Client: The target is a PepSY domain-containing protein from Ferroplasmaceae: MDIQNLKDVKNVCLQNIKDIYGENIQEFTINSIVNNGNTWDVSTEFNFEGYHYTVYISLNSDGEIIKFNQVGKTKIG

The starting antibody Fv is: VH: EVQLVQSGAEVKKPGSSVKVSCKASGGNFYLSGFSWVRQAPGQGLEWMGGIIIAPDTTNYAQKFQGRVTITADESTSTAYMELSSLRSEDTAVYYCARGTLSLIYYLDSWGQGTLVTVSS VL: NFMLTQPHSVSESPGKTVTISCTRSSGSIGGYGIYWYQQRPGSAPTTVIYRGDKRPSGVPDRFSGSIDSSSNSASLTISGLKTEDEADYYCQSYGGSEKIWVFGGGTKLTVL

Co-folded model of the target and the binder:
């Protein structure tokens, strides 16, 4: 899927997160999006199955993940 | 292009274990997920479990929970599946298959299969 | 847990169209959760449809996928049948938040 705008970035990131973790993603938040020419660097947060995650993702212009870093996983409650 | 090469065929006795390897070449191993799917003679495909490398998570089909262990070694770009307490009904071809984090459920590469025969 | 049910076999003549169904027993089938695989005798499977209706590079456009929410089923349609299409076909989906994978029982396509 081609990345044309910021809405595309959000949709691609959310779908990738759902595919990696599961469909029941809650409180999905994008904290930052940085276009570095050939890549989109995205900071995300979300809740899934009792944990809060912080995940950094880099996408190419075709919407493929080229970097992935789960930097936080904290139990909720 | 990603290629998956599996270890060779094995003949095992009931009660023993087997560990099948799946070496990936090409692509990015860290940004991959690997599934193990078996096929008994004349039967359909049966998912056993899988591993997603970057988040380092495993999931197993309930039927195999407690008997199957799926691991990976990033330094050798190799995924492994170990099945314990083998029975004759575990005789099957065991496939590994790979997907990217972007399309984890799209298995874009399959290994050649490893025949495991369990006989007395 | 859920099951995916496929017809055991289908057959059709070269040049015609065949449709293979895949019915999900529980939970909504959804358009992005259905995958189709072709397996020729003696070979590993290959993917012919992903996310319900998308074709991998190299798969002919005579292969198409669709979802019917009213019957909670997916379909693989192969038009312009060729003898090389004779194979076993499997649908596959996953279980929502549990990330378990389920394959259908498989459909043997015979091209007469």
């Amino acid at each position: 899927m081609d990345i044309q705008n910021l809405k595309d970035v959000k949709n691609v990131c959310l779908q990738n997160i759902k595919d990696i973790y599961g469909e029941n993603i809650q409180e999905f938040t994008i904290n930052s999006i940085v276009n570095n020419g050939n890549t989109w660097d995205v900071s995300t947060e979300f809740n899934f199955e009792g944990y809060h995650y912080t995940v950094y993702i880099s996408l190419n212009s075709d919407g493929e993940i080229i970097k992935f870093n789960q930097v936080g996983k904290t139990k909720i409650g | 292009e990603v290629q998956l090469v599996q270890s060779g065929a094995e003949v095992k006795k009931p009660g023993s274990s087997v560990k099948v390897s799946c070496k990936a070449s090409g692509g990015n191993f860290y940004l991959s997920g690997f599934s193990w799917v078996r096929q008994a003679p004349g039967q359909g495909l049966e998912w056993m479990g899988g591993i997603i490398i970057a988040p380092d998570t495993t999931n197993y089909a309930q039927k195999f929970q407690g008997r199957v262990t799926i691991t990976a070694d990033e330094s050798t770009s190799t995924a492994y599946m170990e099945l314990s307490s083998l029975r004759s009904e575990d005789t099957a071809v065991y496939y590994c298959a790979r997907g990217t984090l972007s399309l984890i459920y799209y298995l874009d590469s399959w290994g050649q299969g490893t025949l495991v025969t369990v006989s007395s | 847990n859920f099951m995916l049910t496929q017809p055991h076999s289908v057959s059709e003549s070269p040049g015609k169209t065949v449709t293979i169904s895949c019915t999900r027993s529980s939970g909504s089938i959804g358009g992005y959760g259905i995958y189709w695989y072709q397996q020729r005798p003696g070979s590993a499977p290959t993917t012919v449809i992903y996310r319900g209706d998308k074709r991998p590079s190299g798969v002919p456009d005579r292969f198409s996928g669709s979802i019917d929410s009213s019957s909670n089923s997916a379909s693989l349609t192969i038009s312009g049948l060729k003898t090389e299409d004779e194979a076993d076909y499997y649908c596959q989906s996953y279980g929502g938040s549990e990330k378990i994978w389920v394959f259908g029982g498989g459909t043997k396509l015979t091209v007469l």

Consultant: Everything said here about structures and binding comes from computed predictions, not measurements.

Client: I number sequentially along each chain, marking the antibody's heavy and light chains H: and L: and leaving target residues unprefixed. The first mutant combines H:L101W and L:S97R. H:L101, in CDR-H3, rests against I20, I65 and F68, while L:S97, in CDR-L3, grazes E23 and N24. The pair would impair recognition of the target: true?

Consultant: True, predicted recognition is severely impaired. Neither new side chain can be placed reliably. Tryptophan may be too bulky for the leucine's hydrophobic site, but this mutant alone cannot separate the changes. The starting design remains the incumbent, our best so far.

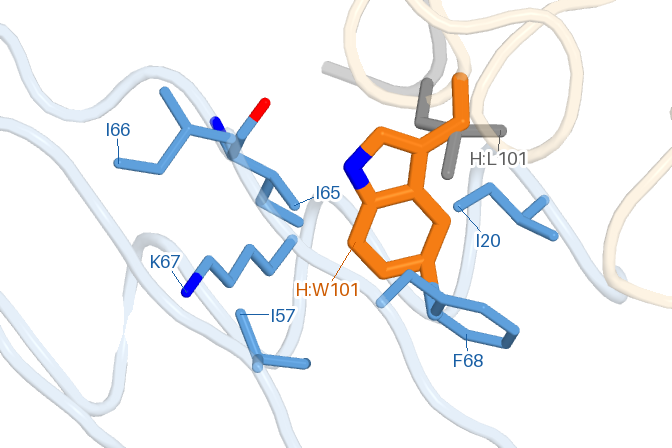
H:L101W is shown with the old side chain gray, the new one orange, and target residues including I20, I65 and F68 blue. Here and below, any dashes link polar atoms that lie close in one sampled model; the text follows the consensus of the predictions, so the two can differ.

Client: Would H:L101F, replacing that same leucine against I20, I65 and F68, leave the antibody binding any differently from the incumbent?

Consultant: Yes, it is predicted to bind far more weakly, and no dependable bound arrangement emerges. Phenylalanine is hydrophobic too, so I infer that shape matters: a rigid, flat ring may not fit where a branched leucine does.

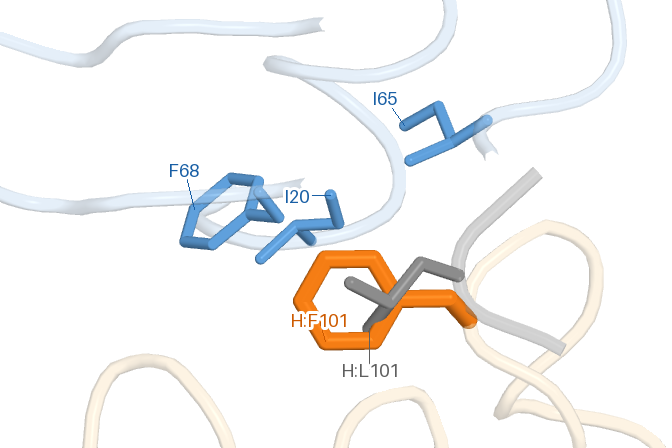
H:L101F is shown with target residues I20, I65 and F68.

Client: L:R51, in CDR-L2, makes no lasting contact with the target. Could you say whether L:R51H is a favourable change?

Consultant: It is predicted to be neutral, so it is not kept. Histidine finds no consistent partner either, although L:K99 picks up a hydrogen bond to the backbone of Y21. The position probably lies too far from the target to matter much.

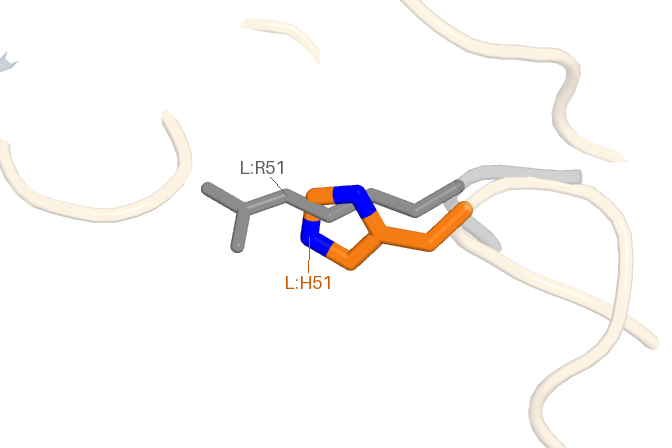
L:R51H is shown with the old binder laid onto the new pose and no target residue near enough to draw.

Client: Take H:L101W alone, again replacing the leucine that meets I20, I65 and F68. Is binding diminished in this mutant?

Consultant: Yes, predicted binding is greatly diminished, and the tryptophan's contacts are uncertain. This change is therefore damaging without L:S97R, whose own effect remains unknown. As with phenylalanine, the likely trouble is a large ring in a confined space.

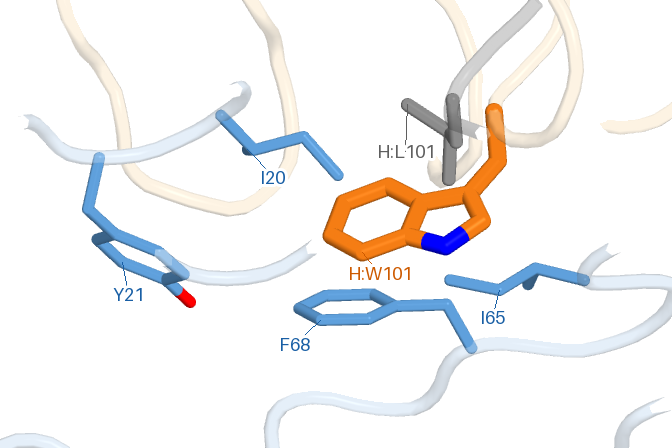
H:L101W is shown with target residues I20, Y21, I65 and F68.

Client: L:K99, in CDR-L3, hydrogen-bonds to the backbone of I20. Suppose I say L:K99L would impair recognition. Is that true?

Consultant: Not true; predicted recognition stays steady, and the incumbent stands. Leucine gives up the hydrogen bond and lies against Y21 and G22. Either that packing compensates, or the lysine's bond contributes little to begin with.

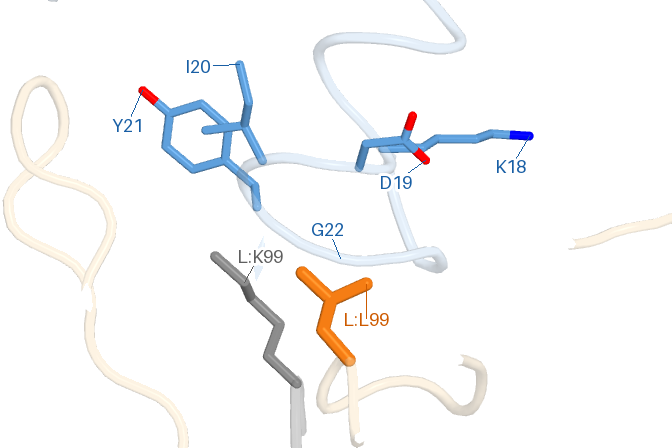
L:K99L is shown with target residues K18 through G22.

Client: H:S102, in CDR-H3, hydrogen-bonds to the backbone of I65 in a target loop. Would H:S102M make the antibody bind any differently?

Consultant: Yes, far more weakly, by prediction. There is no trustworthy placement from which to read new contacts. Methionine is longer than serine and lacks its hydroxyl, so it plausibly disrupts a close, polar approach to the target's backbone.

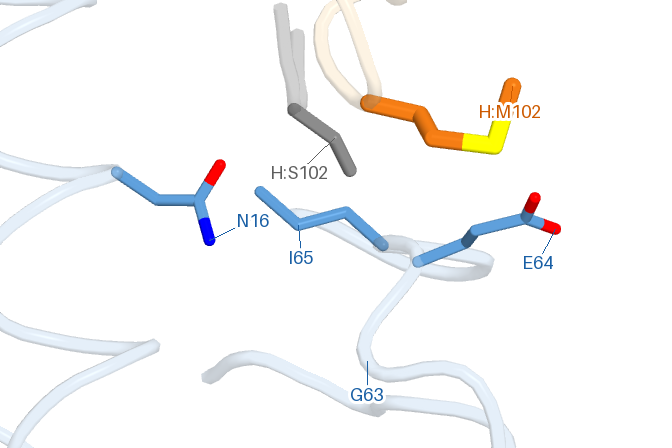
H:S102M is shown with target residues N16, G63, E64 and I65.

Client: H:A54, in CDR-H2, sits against F68 on a target strand. Is H:A54R favourable for binding?

Consultant: No, it is predicted to be unfavourable, though less drastically than the changes at H:L101. Where the arginine would settle is unclear. A long, charged side chain is probably a poor replacement for a methyl group beside this hydrophobic patch.

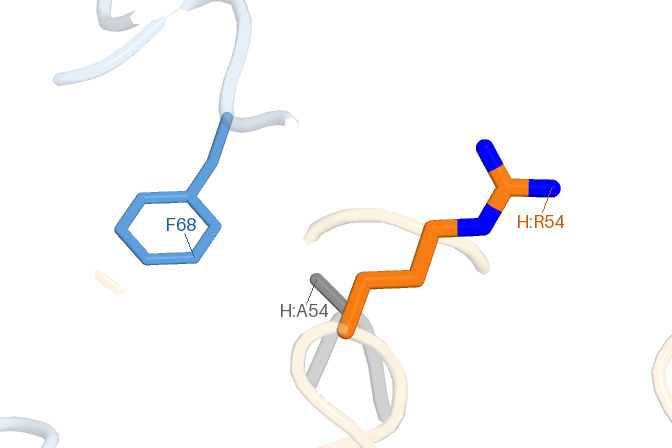
H:A54R is shown with target residue F68.

Client: Its neighbour H:P55 touches I20 and F68. Is binding diminished in the H:P55I mutant?

Consultant: No, predicted binding is enhanced, and this mutant becomes the incumbent. Isoleucine keeps I20 and F68 and also reaches Y21, while H:L101 loses touch with I65. The branched side chain seems to cover more of the hydrophobic surface between the target's helix and strand than proline's compact ring can.

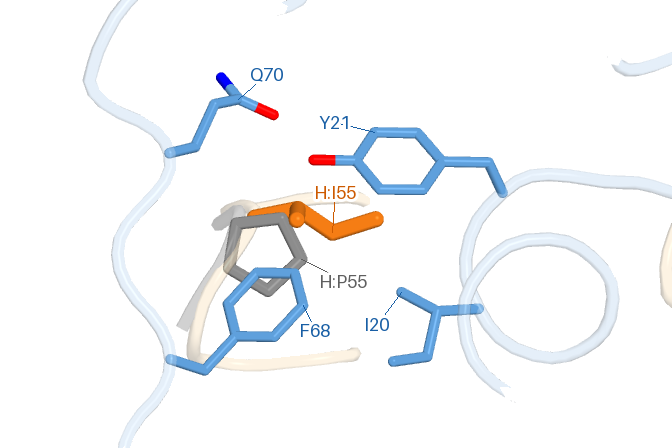
H:P55I is shown with target residues I20, Y21, F68 and Q70.

Client: On that background, H:S102K replaces the serine bonded to the I65 backbone. It would impair recognition: true or not?

Consultant: True, computed recognition falls sharply. The bond to I65 disappears, and lysine only brushes N16 and D19 on the helix. It appears too long for the serine's site, and its charge earns no salt bridge in return.

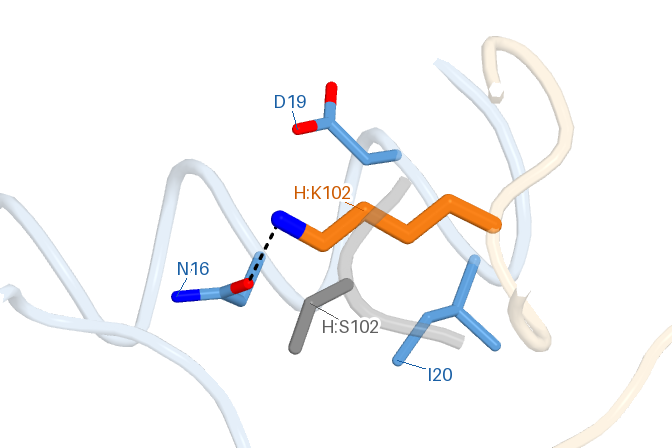
H:S102K is shown with target residues N16, D19 and I20, the old binder laid onto the new pose.

Client: H:L101 now contacts I20 and F68, and H:S102 still bonds to I65. Would H:L101V with H:S102G bind any differently from the incumbent?

Consultant: Yes, the expected binding is much weaker. The modelled complex is too uncertain to assign contacts. Valine may fall short of the hydrophobic surface, and glycine removes the hydroxyl and may loosen the loop, but either change or both could be responsible.

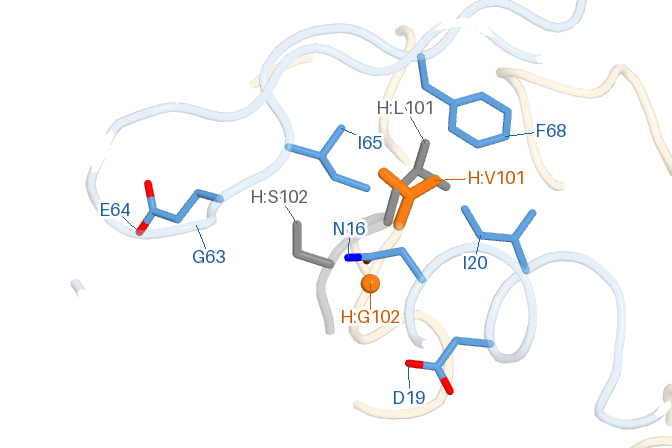
H:L101V and H:S102G are shown with target residues including I20, E64, I65 and F68.

Client: H:G33, in CDR-H1, has no stable target contact, while H:S102 has its bond to the I65 backbone. Could you say whether H:G33A with H:S102T is favourable?

Consultant: Yes, the pair is predicted to be favourable, and both changes join H:P55I in the incumbent. Threonine preserves the I65 bond and adds packing against E64, while alanine stays out of contact. Elsewhere, H:I104 gains contact with I20, and L:K99 loses its I20 bond and its packing with Y21. Threonine's extra methyl may fill space while the hydroxyl is retained, and alanine may steady CDR-H1, but neither can be credited alone.

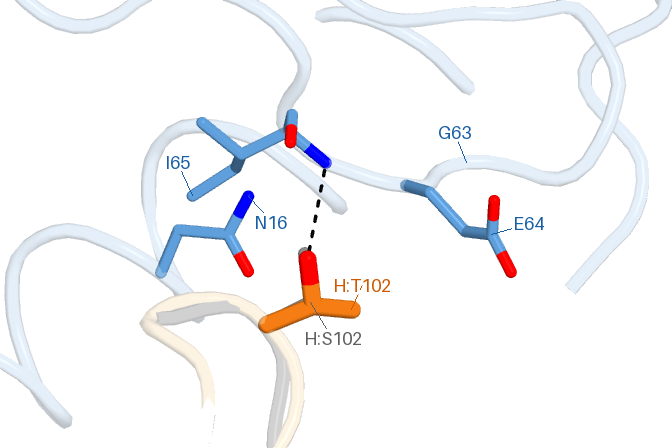
H:S102T is shown with target residues N16, G63, E64 and I65.

Client: H:T102 now lies against E64 and bonds to the I65 backbone. Is binding diminished with H:T102Y?

Consultant: Yes, heavily diminished in the prediction. Tyrosine hydrogen-bonds to E64 and leans on E64 and I65, but the backbone bond is gone. Together with methionine and lysine, this suggests that large side chains spoil the close approach to I65, even when they find other contacts.

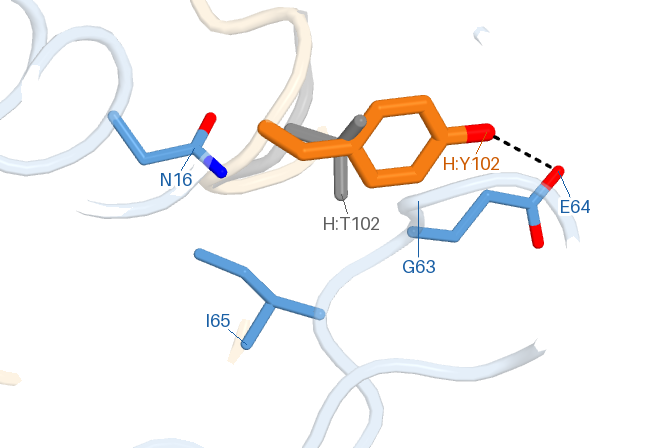
H:T102Y is shown with target residues N16, G63, E64 and I65.

Client: H:I55 touches I20, Y21 and F68, and L:Y32, in CDR-L1, just skims E23. Is it true that H:I55P with L:Y32S would impair recognition?

Consultant: True, predicted recognition is impaired. Proline touches only F68, and serine has no regular partner. H:L31 loses F68, H:L101 regains I65, and L:K99 shifts its backbone bond from Y21 to D19. Reduced packing by proline fits the earlier comparison with isoleucine, although losing the tyrosine may also contribute.

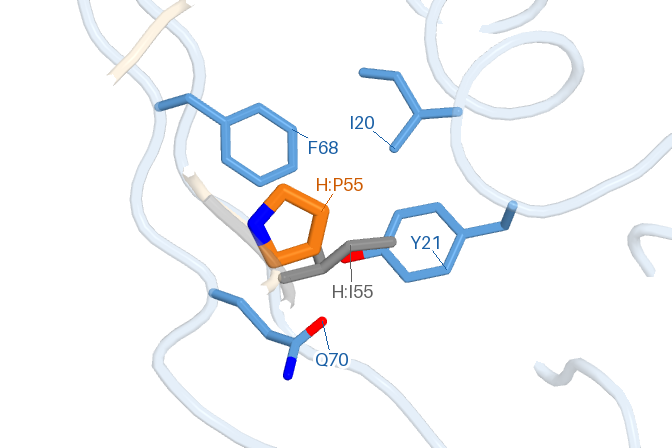
H:I55P is shown with target residues I20, Y21, F68 and Q70.

Client: L:G31, in CDR-L1, makes no persistent contact with the target. Would L:G31R alter binding relative to the incumbent?

Consultant: Yes, it is predicted to bind more strongly and becomes the incumbent. Arginine forms salt bridges with D19 and E23, while H:I104 loses its contact with I20. The long, positive side chain probably helps by reaching acidic groups beside the hydrophobic patch that glycine cannot engage.

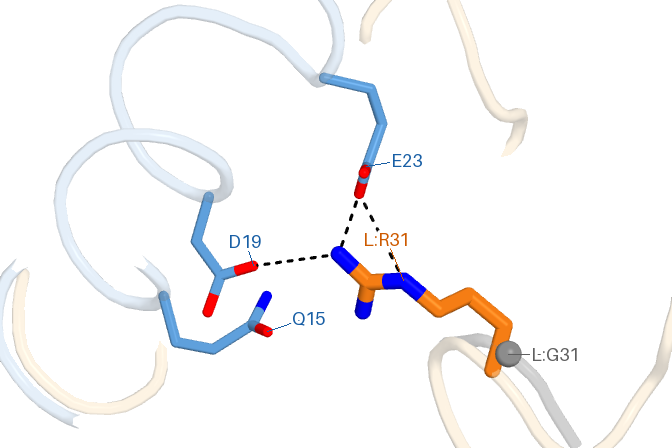
L:G31R is shown with target residues Q15, D19 and E23.

Client: H:I104, in CDR-H3, rests against D19. Is H:I104K a favourable change?

Consultant: No, it is computed to be strongly unfavourable. Lysine still touches D19 and hydrogen-bonds to its backbone, but forms no salt bridge. Although H:T102 gains packing with I65, H:Y30 loses its bond to the F68 backbone, and H:L31 loses I65 and K67. I suspect that accommodating lysine shifts CDR-H1 away from the strand. A nearby acid does not guarantee that a positive charge helps.

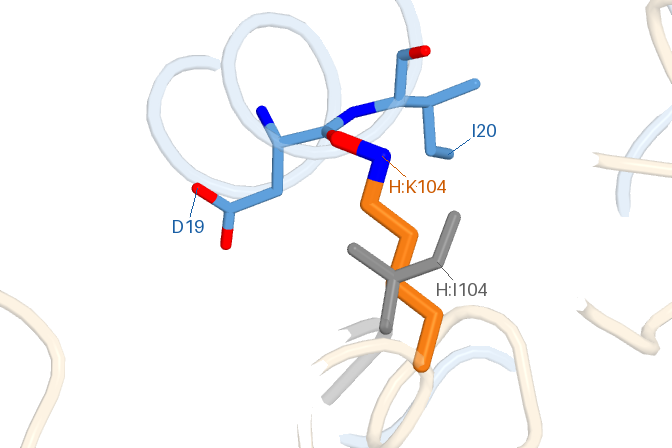
H:I104K is shown with target residues D19 and I20.

Client: H:I55 covers I20, Y21 and F68, and H:L101 shares I20 and F68. Is binding diminished when H:I55S and H:L101M come together?

Consultant: Yes, predicted binding drops steeply. Serine retains only Y21, whereas methionine keeps both of leucine's partners. H:I52 gains contact with I20, but H:L31 parts from I65 and K67. A small polar serine may leave the hydrophobic patch poorly covered, though methionine's share in the loss cannot be separated.

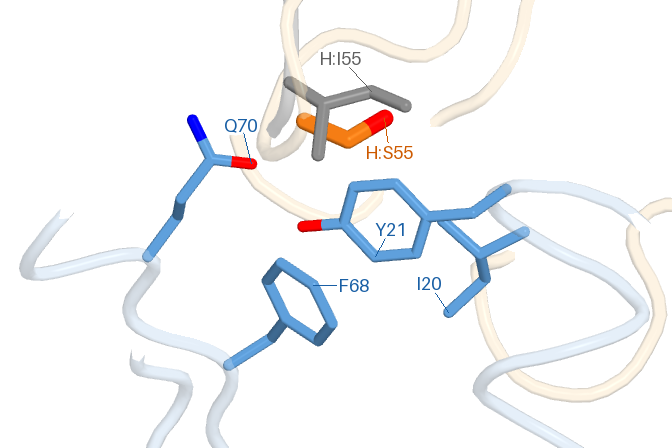
H:I55S is shown with target residues I20, Y21, F68 and Q70.

Client: H:L101R replaces the leucine against I20 and F68. That would impair recognition: true?

Consultant: True, predicted recognition is far poorer, so the incumbent stays. No reliable binding geometry emerges. Arginine would bring both length and charge into a nonpolar site that already seems intolerant of bulky side chains.

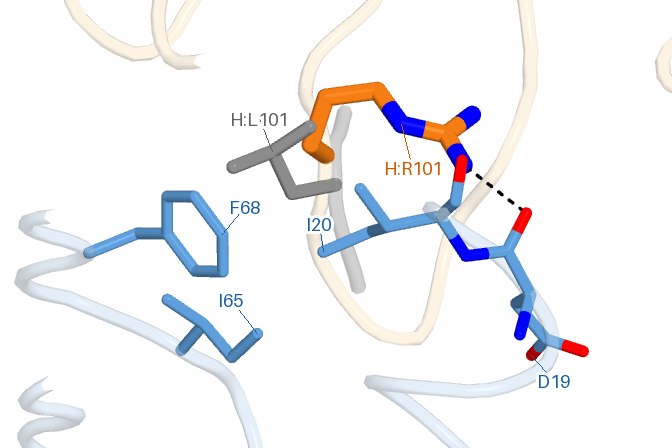
H:L101R is shown with target residues D19, I20, I65 and F68.

Client: Which design ranks best overall?

Consultant: The one carrying H:G33A, H:P55I, H:S102T and L:G31R. It is predicted to bind far better than the start, and its interface is modelled with confidence. Its sequence is: VH: EVQLVQSGAEVKKPGSSVKVSCKASGGNFYLSAFSWVRQAPGQGLEWMGGIIIAIDTTNYAQKFQGRVTITADESTSTAYMELSSLRSEDTAVYYCARGTLTLIYYLDSWGQGTLVTVSS VL: NFMLTQPHSVSESPGKTVTISCTRSSGSIGRYGIYWYQQRPGSAPTTVIYRGDKRPSGVPDRFSGSIDSSSNSASLTISGLKTEDEADYYCQSYGGSEKIWVFGGGTKLTVL

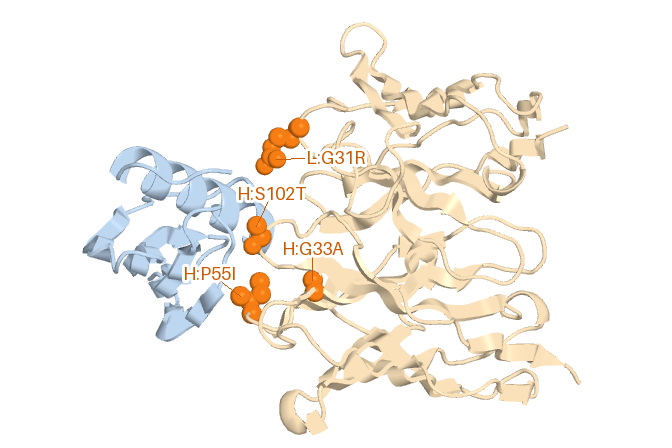
The whole final complex is shown with the target pale blue, the binder pale orange, and side chains that differ from the start as orange spheres.

Client: What does this target want from a binder?

Consultant: The predictions favour branched aliphatic side chains on the hydrophobic patch formed by I20, Y21 and F68: isoleucine at H:55 and leucine at H:101, with a small alanine at H:54. At H:102 they favour a small hydroxyl-bearing residue that bonds to the I65 backbone, with threonine ranking best in the company of H:A33.

Around that centre, the best model has H:Y30 bonding to the F68 backbone and H:L31 lying along I65 through F68. On the acidic side, H:I104 and H:Y105 meet D19, L:Y32 hydrogen-bonds to E23, and arginine at L:31 pairs with both acids. L:51 and L:99 tolerate the replacements tried.

The predictions argue against aromatics or arginine at H:101, large side chains at H:102, arginine at H:54 and lysine at H:104. Shrinking H:101 and H:102 together also fares badly, as does pairing serine at H:55 with methionine at H:101. Added positive charge is favoured where it reaches D19 and E23 without replacing a residue that already packs against the target.